A phenylalanine on a target helix, next to a glutamate and near an acidic loop, marked the site in this design run. The target was a polyketide cyclase from Bacteroidota, and the binder was an antibody Fv.

Target sequence: MQRDVNRLTAQTLIKAPIEMVWELWTNPVHIGKWNNMSEEWHTPVVENDLRAGGKLYLRMETKDGSEGFDYICNYDEIVMYKKIAHTTSDNRKTTITFVETEEGVRLTEAFEPESETPLDVQQEFCQSILNNFKHYAESTV

Starting design: VH: EVQLLESGGGLVQPGGSLRLSCAASGFIFSNYAMSWVRQAPGKGLEWVSAIDEEEGETYYADSVKGRFTISRDNSKNTLYLQMNSLRAEDTAVYYCAKPPRISDYWGQGTLVTVSS VL: DIQMTQSPSSLSASVGDRVTITCRASQSNGKSVNWYQQKPGKAPKLLIYANNKRKSGVPSRFSGSGSGTDFTLTISSLQPEDFATYYCQQNEENYAMTFGQGTKVEIK

A model of the two together, with the target as the first chain:
Amino acid sequence: MQRDVNRLTAQTLIKAPIEMVWELWTNPVHIGKWNNMSEEWHTPVVENDLRAGGKLYLRMETKDGSEGFDYICNYDEIVMYKKIAHTTSDNRKTTITFVETEEGVRLTEAFEPESETPLDVQQEFCQSILNNFKHYAESTV
Amino acid sequence: EVQLLESGGGLVQPGGSLRLSCAASGFIFSNYAMSWVRQAPGKGLEWVSAIDEEEGETYYADSVKGRFTISRDNSKNTLYLQMNSLRAEDTAVYYCAKPPRISDYWGQGTLVTVSS
Amino acid sequence: DIQMTQSPSSLSASVGDRVTITCRASQSNGKSVNWYQQKPGKAPKLLIYANNKRKSGVPSRFSGSGSGTDFTLTISSLQPEDFATYYCQQNEENYAMTFGQGTKVEIK
């Protein structure tokens, strides 16, 4: 099986305690504030049932309403402070890992790409969201 | 409103030096890599240099390597270009740009003229 | 290094014309192409990103297509405000930006 051949990765280091990073990553109120790839986007709806078999739903839109999409996935595995795995409705897998280091929390997102958007653009969108999360978390400390 | 404002351009003799600045506002500067792009009078766009989000990695076009140094100060939301050993072919409008692969923020540019 | 070759370098057209500008990369690097519009004395403005996606606020008469080494910008019905110079652009590794030489679209 070649599971890693079809995955994109984004990573960031967050200078905040793991308990804060986890809370900000998983709480729907916070997700709606940081889950944006640029200043032109917002996430008006977030629903998060954080448990194995639970569902994550995001509505992401441009602020002028010209573009938007739904992101829907089901959680496969939740290991508090360490790992979140989920699968989209079109059967694409994502793993998010949290590793405590002396410098902070290293957050890595590895995901199977969708077929319609160029790979470099998908990686860039994911990395931009992680960069925004880092800024959000470090401003909240 | 996103704004990028370049300054520091002017007339300089060959072999001289200039330092360009780009003041950023309206977005989280530290989230983005930044770039300098230039345009000689009547010519096309030419990438010059880029720097990643955290002041770590810097990149240069071959035409400027060893002469130009890009830097940033995230606490001041400012991008810099130190230009040394200037040549006539460096004459251009220099733009500051936010260049992840989807750049839609450019400054108005600052003119650098290298002439005897 | 990737080189981007635009064709034509200039063209004359009338309001209402369909305009097609092509951009060819010297080799495929798997990266997407962006299209910019530039008016005299102004900074470039992003029109199309990710090969075929319109930037927010860009009129639907602009469309992009292509993949690999061959890319196209189409203006389906040219308007007076569309007379400008157009650039294709592709990212390389290390944030390097490669631009085509430009296509000037002029009023006939």

All structures were predicted, and the binding outcomes were computed from them rather than measured. HC and LC mark heavy- and light-chain residues, numbered sequentially along each chain; other residues are the target's.

At the start, HC Ile102 lay against that phenylalanine, Phe125. The first two HC loops reached Glu39, Asn131, Asn132 and His135, while LC contacts included Asp120 and Glu40.

The first step changed HC isoleucine 102 to phenylalanine and LC glutamate 92 to glutamine. According to the structural model, this increased binding. Where isoleucine had met only Phe125, the ring also covered Met37, Val121 and Glu124. LC position 92 made no lasting contact either way, so the wider nonpolar packing was the likelier cause, though it was not tested alone. This design became the current lead.

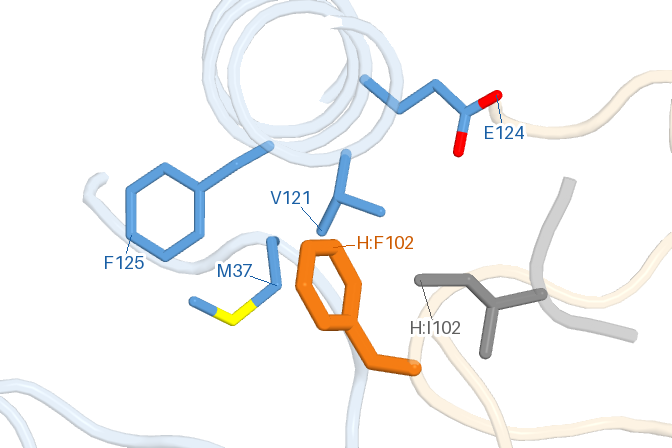
HC isoleucine 102 (gray, overlaid on the new pose) to phenylalanine (orange), with target Met37, Val121, Glu124 and Phe125 (blue). The close-ups each come from a single predicted structure, whose polar contacts are dashed; only those that persist from model to model count as bonds in the text.

After replacement of HC phenylalanine 27 with lysine and LC lysine 31 with asparagine, the target was predicted to be bound worse than by the current lead. HC Lys27 lost the ring's packing against Glu39, despite its complementary charge. LC Asn31 stayed against Asp120 and hydrogen-bonded to its backbone. The pose shifted, giving HC Arg101 a salt bridge to Glu124 but breaking the bonds from HC Ile28 and HC Tyr32 to Glu39. Both replacements were dropped.

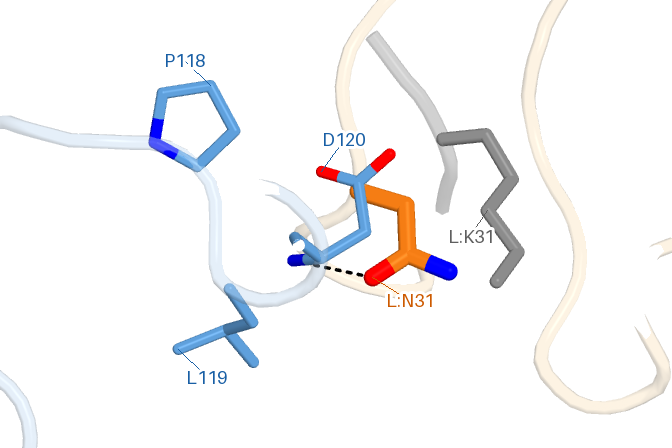
LC lysine 31 to asparagine, with target Pro118, Leu119 and Asp120.

For HC serine 103 to valine with LC alanine 50 to arginine, the direction of predicted binding was steeply downward. The alanine had rested on Pro118 and Val121, and the serine had grazed Glu40. The variant could not be placed reliably, so crowding by the long arginine was only a possible explanation. The current lead stood.

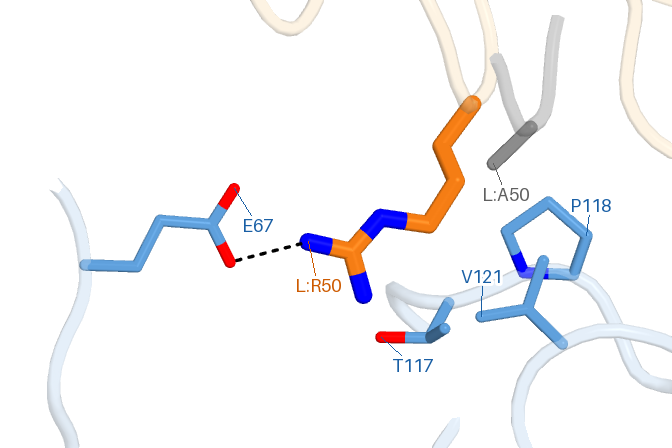
LC alanine 50 to arginine, with target Glu67, Thr117, Pro118 and Val121.

The step taking HC phenylalanine 27 to aspartate and HC serine 30 to histidine was classed by the prediction as strongly affinity-reducing. The old residues had packed against Glu39 and brushed His135, respectively. Aspartate may have repelled Glu39, but no dependable complex emerged to show it. Neither replacement was kept.

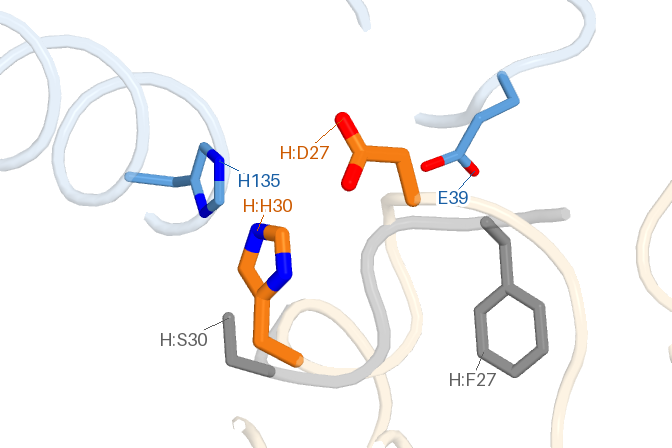
HC phenylalanine 27 to aspartate and serine 30 to histidine, overlaid on the earlier pose with target Glu39 and His135.

Compared with the current lead, the binder carrying HC arginine 101 to phenylalanine and LC tyrosine 95 to glycine showed a gain in predicted affinity. Arginine had lain against Glu124 alone, whereas the ring spread over Asp120, Val121 and Glu124. This acidic stretch seemed to reward broad packing more than opposite charge, although an indirect effect of LC position 95, which held no stable contact, could not be excluded. Both replacements were carried forward.

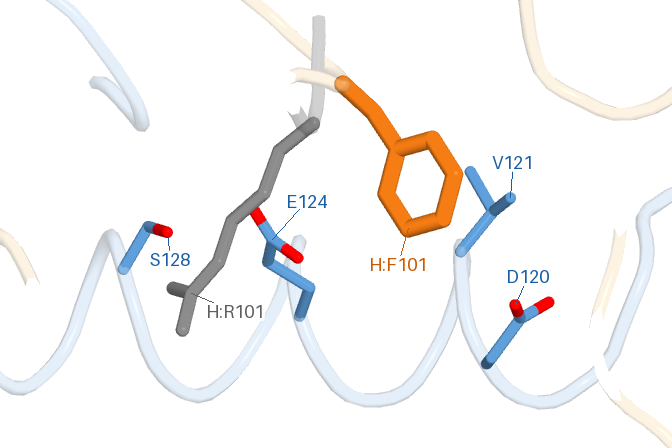
HC arginine 101 to phenylalanine, with target Asp120, Val121, Glu124 and Ser128.

Against that baseline, HC asparagine 31 to leucine with HC serine 103 to tyrosine greatly lowered computed affinity. Leucine touched Asn131 and Asn132 but lacked the hydrogen bonds the asparagine had made there. HC Tyr103 sat more closely on Ser38 and Glu40, while HC Tyr32 lost its bond to Glu39. The added packing apparently did not repay the polar losses, and the pair was discarded.

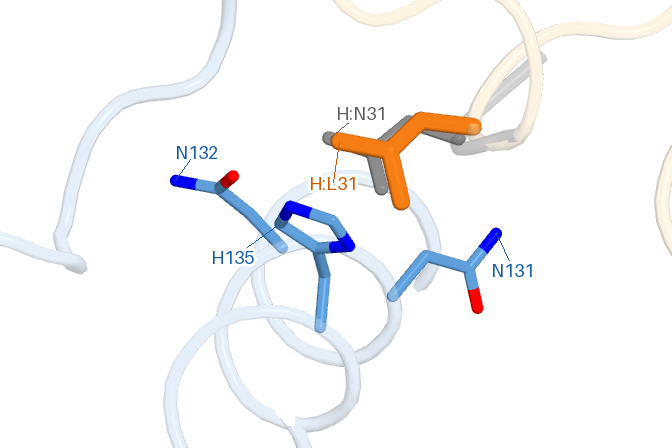
HC asparagine 31 to leucine, with target Asn131, Asn132 and His135.

According to the model, HC glutamate 53 to aspartate with HC phenylalanine 102 to leucine decreased binding sharply. Aspartate preserved the hydrogen bond to Asn131. Leucine, however, retained only Met37, giving up Val121, Glu124, Phe125 and a backbone bond to Ser38. Although HC Phe101 picked up Phe125, the smaller side chain probably left this patch underfilled. The current lead was unchanged.

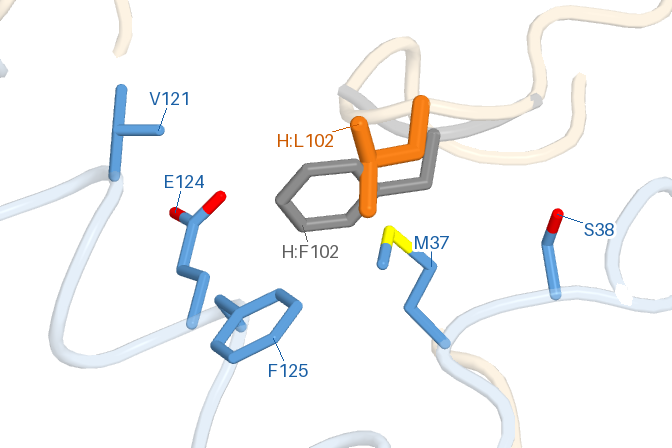
HC phenylalanine 102 to leucine, with target Met37, Ser38, Val121, Glu124 and Phe125.

Following HC isoleucine 28 to lysine and HC glutamate 54 to aspartate, the target was expected to be bound far worse. Lysine kept the backbone bond to Glu39 and the contact with His135, and added a hydrogen bond to Asn132. Aspartate lost a faint contact with Lys134, and LC Ala50 came off Pro118. These small changes did not explain so large a drop. Neither replacement was retained.

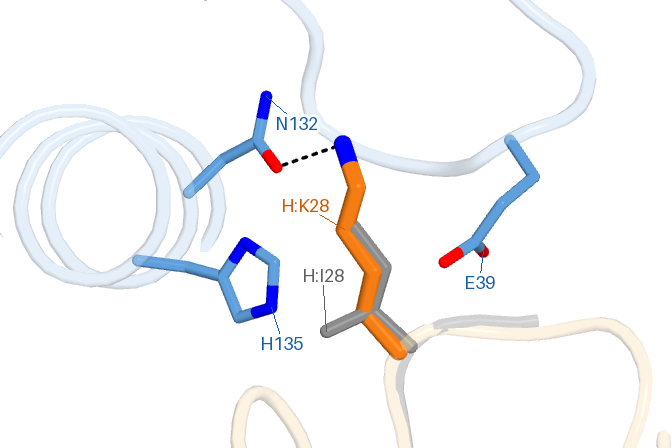
HC isoleucine 28 to lysine, with target Glu39, Asn132 and His135.

With HC serine 30 to glutamine and LC lysine 31 to arginine, predicted binding moved in no clear direction. Glutamine skimmed His135 as serine had, and arginine took over lysine's place against Asp120. LC Ala50 lost Pro118, but the interface was otherwise similar, and the current lead stayed.

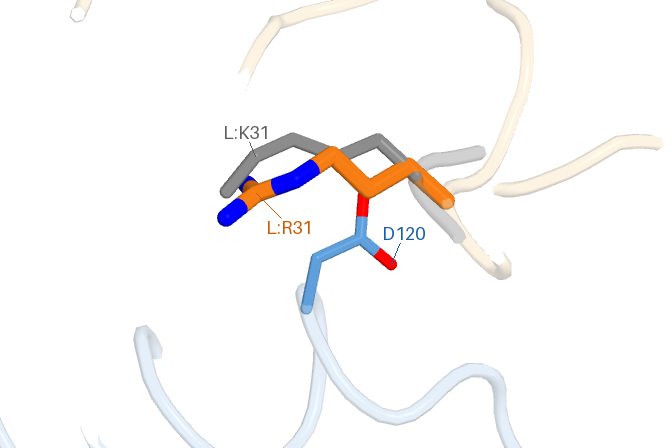
LC lysine 31 to arginine, with target Asp120.

The combination of HC phenylalanine 27 to leucine and HC proline 100 to asparagine was classed as affinity-enhancing in the model. Proline had made no persistent contact, whereas asparagine, whose amide can donate and accept, hydrogen-bonded to Glu124 and Ser128. Leucine only grazed Glu39, where the ring had packed. The new bonds plausibly drove the gain, though the replacements were not separated. Both entered the current lead.

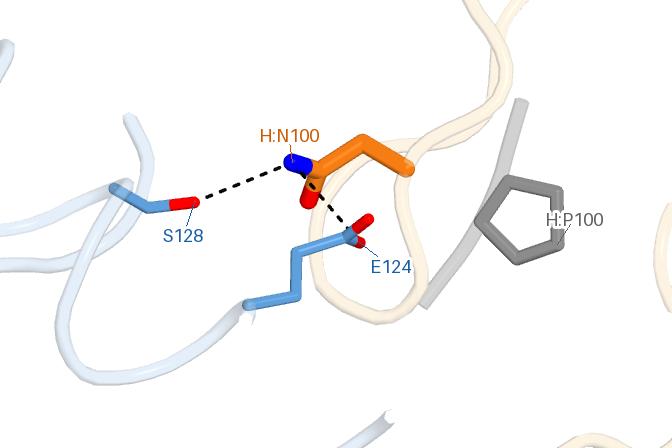
HC proline 100 to asparagine, with target Glu124 and Ser128.

Relative to this lead, the binder with HC isoleucine 28 to threonine and HC tyrosine 32 to valine showed a large loss of predicted affinity. Both old residues had hydrogen-bonded to Glu39. Threonine bonded to His135 instead, and the short valine fell out of contact. The bonds from HC Asn31 to Asn132 and HC Glu53 to Asn131 also disappeared, suggesting that the hold on Glu39 helped position neighbouring residues. The pair was set aside.

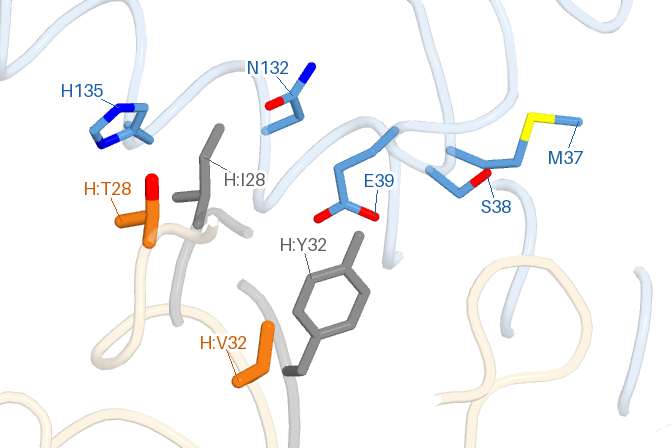
HC isoleucine 28 to threonine and tyrosine 32 to valine, with target Met37, Ser38, Glu39, Asn132 and His135.

With the current lead as baseline, HC asparagine 31 to histidine plus LC serine 56 to aspartate lowered modelled affinity severely. The asparagine had bonded to Asn131 and Asn132, and the serine to Asp64. No trustworthy pose was found for the variant. A poorly fitting histidine or repulsion between aspartates could have been responsible, and neither replacement was adopted.

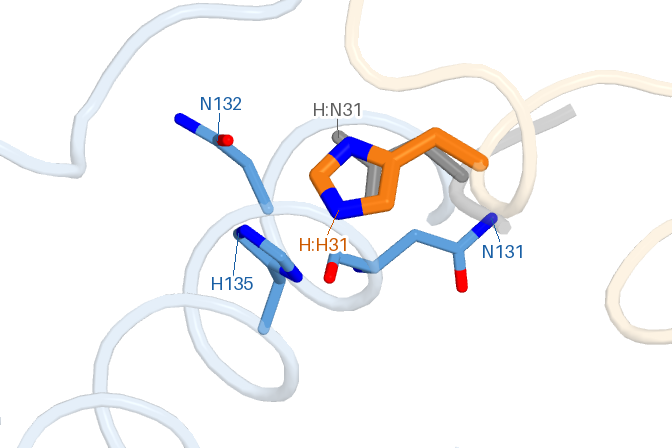
HC asparagine 31 to histidine, with target Asn131, Asn132 and His135.

In the structural model, HC phenylalanine 101 to glycine with HC phenylalanine 102 to tyrosine decreased binding. Glycine gave up Asp120 and Val121 and scarcely reached Glu124. Tyrosine kept Met37, Val121 and Phe125 but lost Glu124 and the backbone bond to Ser38. New contacts from HC Ser103 and HC Tyr105 to Glu40 apparently failed to compensate, and both phenylalanines stayed.

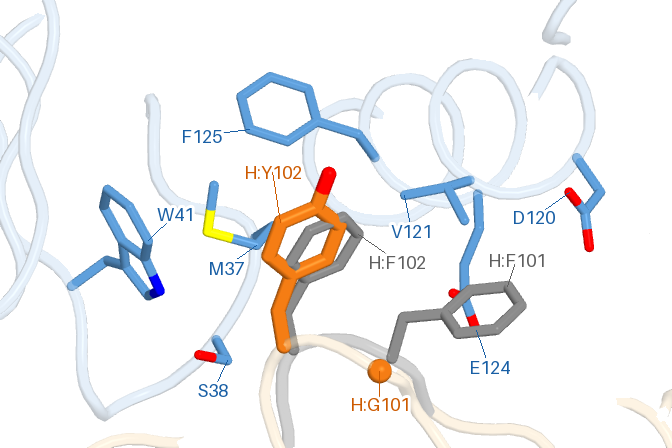
HC phenylalanine 101 to glycine and phenylalanine 102 to tyrosine, with target residues including Met37, Val121, Glu124 and Phe125.

After HC leucine 27 to tryptophan and HC phenylalanine 101 to leucine, the target was predicted to be bound less well. HC Leu101 held Val121 and Glu124 but no longer reached Asp120. Tryptophan packed more fully against Glu39, which gained a salt bridge with HC Lys98 and a hydrogen bond with HC Ser103 but lost its bond to HC Ile28. Reduced helix coverage or this rearrangement may have been the cost. Both replacements were dropped.

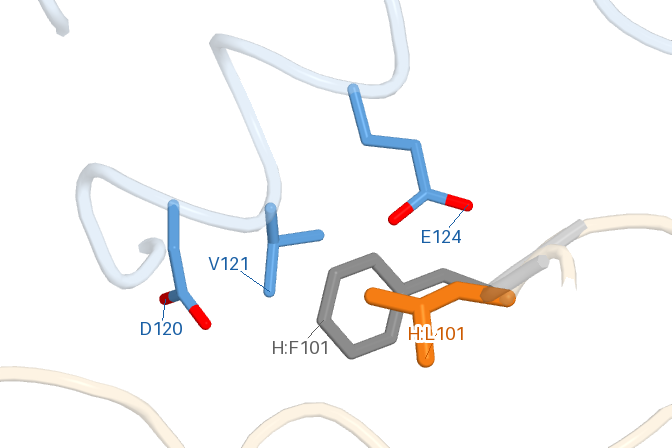
HC phenylalanine 101 to leucine, with target Asp120, Val121 and Glu124.

For HC serine 30 to glutamine with HC glutamate 54 to tyrosine, computed binding stayed about level. Glutamine settled more closely on His135, and tyrosine exchanged a marginal contact with Lys134 for a hydrogen bond to Gln11. These contacts seemed to add little, and the current lead was kept.

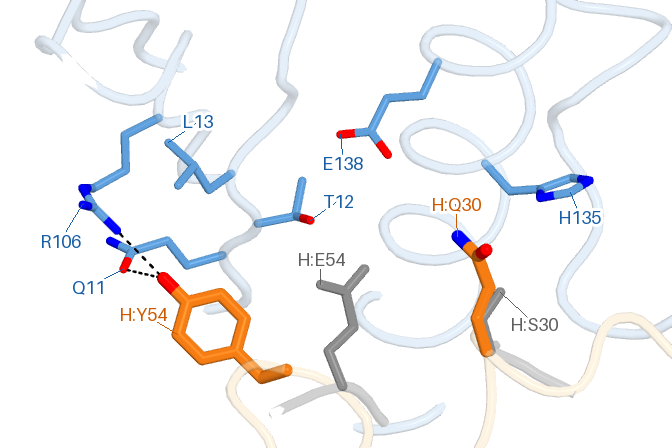
HC serine 30 to glutamine and glutamate 54 to tyrosine, with the old binder overlaid on the new pose near target Gln11, His135 and Glu138.

The best design overall carried HC Leu27, Asn100, Phe101 and Phe102, with LC Gln92 and Gly95. Its interface was confidently modelled, and its predicted binding was far better than at the start.

Final design: VH: EVQLLESGGGLVQPGGSLRLSCAASGLIFSNYAMSWVRQAPGKGLEWVSAIDEEEGETYYADSVKGRFTISRDNSKNTLYLQMNSLRAEDTAVYYCAKPNFFSDYWGQGTLVTVSS VL: DIQMTQSPSSLSASVGDRVTITCRASQSNGKSVNWYQQKPGKAPKLLIYANNKRKSGVPSRFSGSGSGTDFTLTISSLQPEDFATYYCQQNQENGAMTFGQGTKVEIK

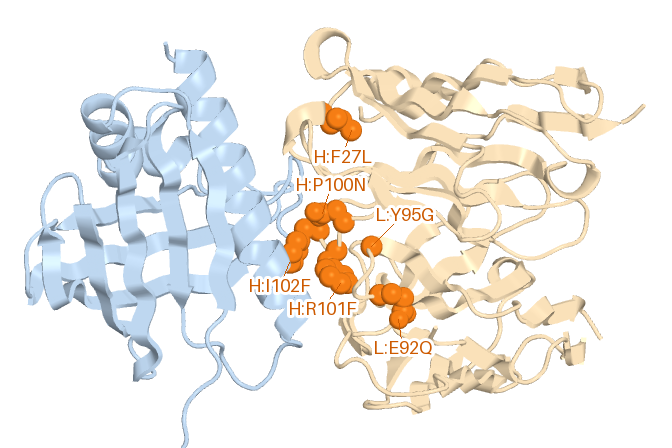
The final complex, with the target pale blue, the binder pale orange and side chains that differ from the start as orange spheres.

The predictions favored a third HC loop that combined aromatic packing with hydrogen bonds: phenylalanines at HC 101 and 102 over Met37, Asp120, Val121, Glu124 and Phe125, and an amide at HC 100 facing Glu124 and Ser128. Around that core, they favored keeping HC Ile28 and HC Tyr32 bonded to Glu39, polar HC Asn31 against Asn131 and Asn132, small LC Ala50 against Pro118 and Val121, and neutral LC Ser56 beside Asp64.

They disfavored designs that shrank either phenylalanine, removed those hydrogen bonds, put bulk at LC 50, or placed a carboxylate beside Glu39 or Asp64. Despite the site's acidity, no step introducing lysine or arginine improved predicted binding. Because every step paired replacements, these preferences for individual positions remained inferences.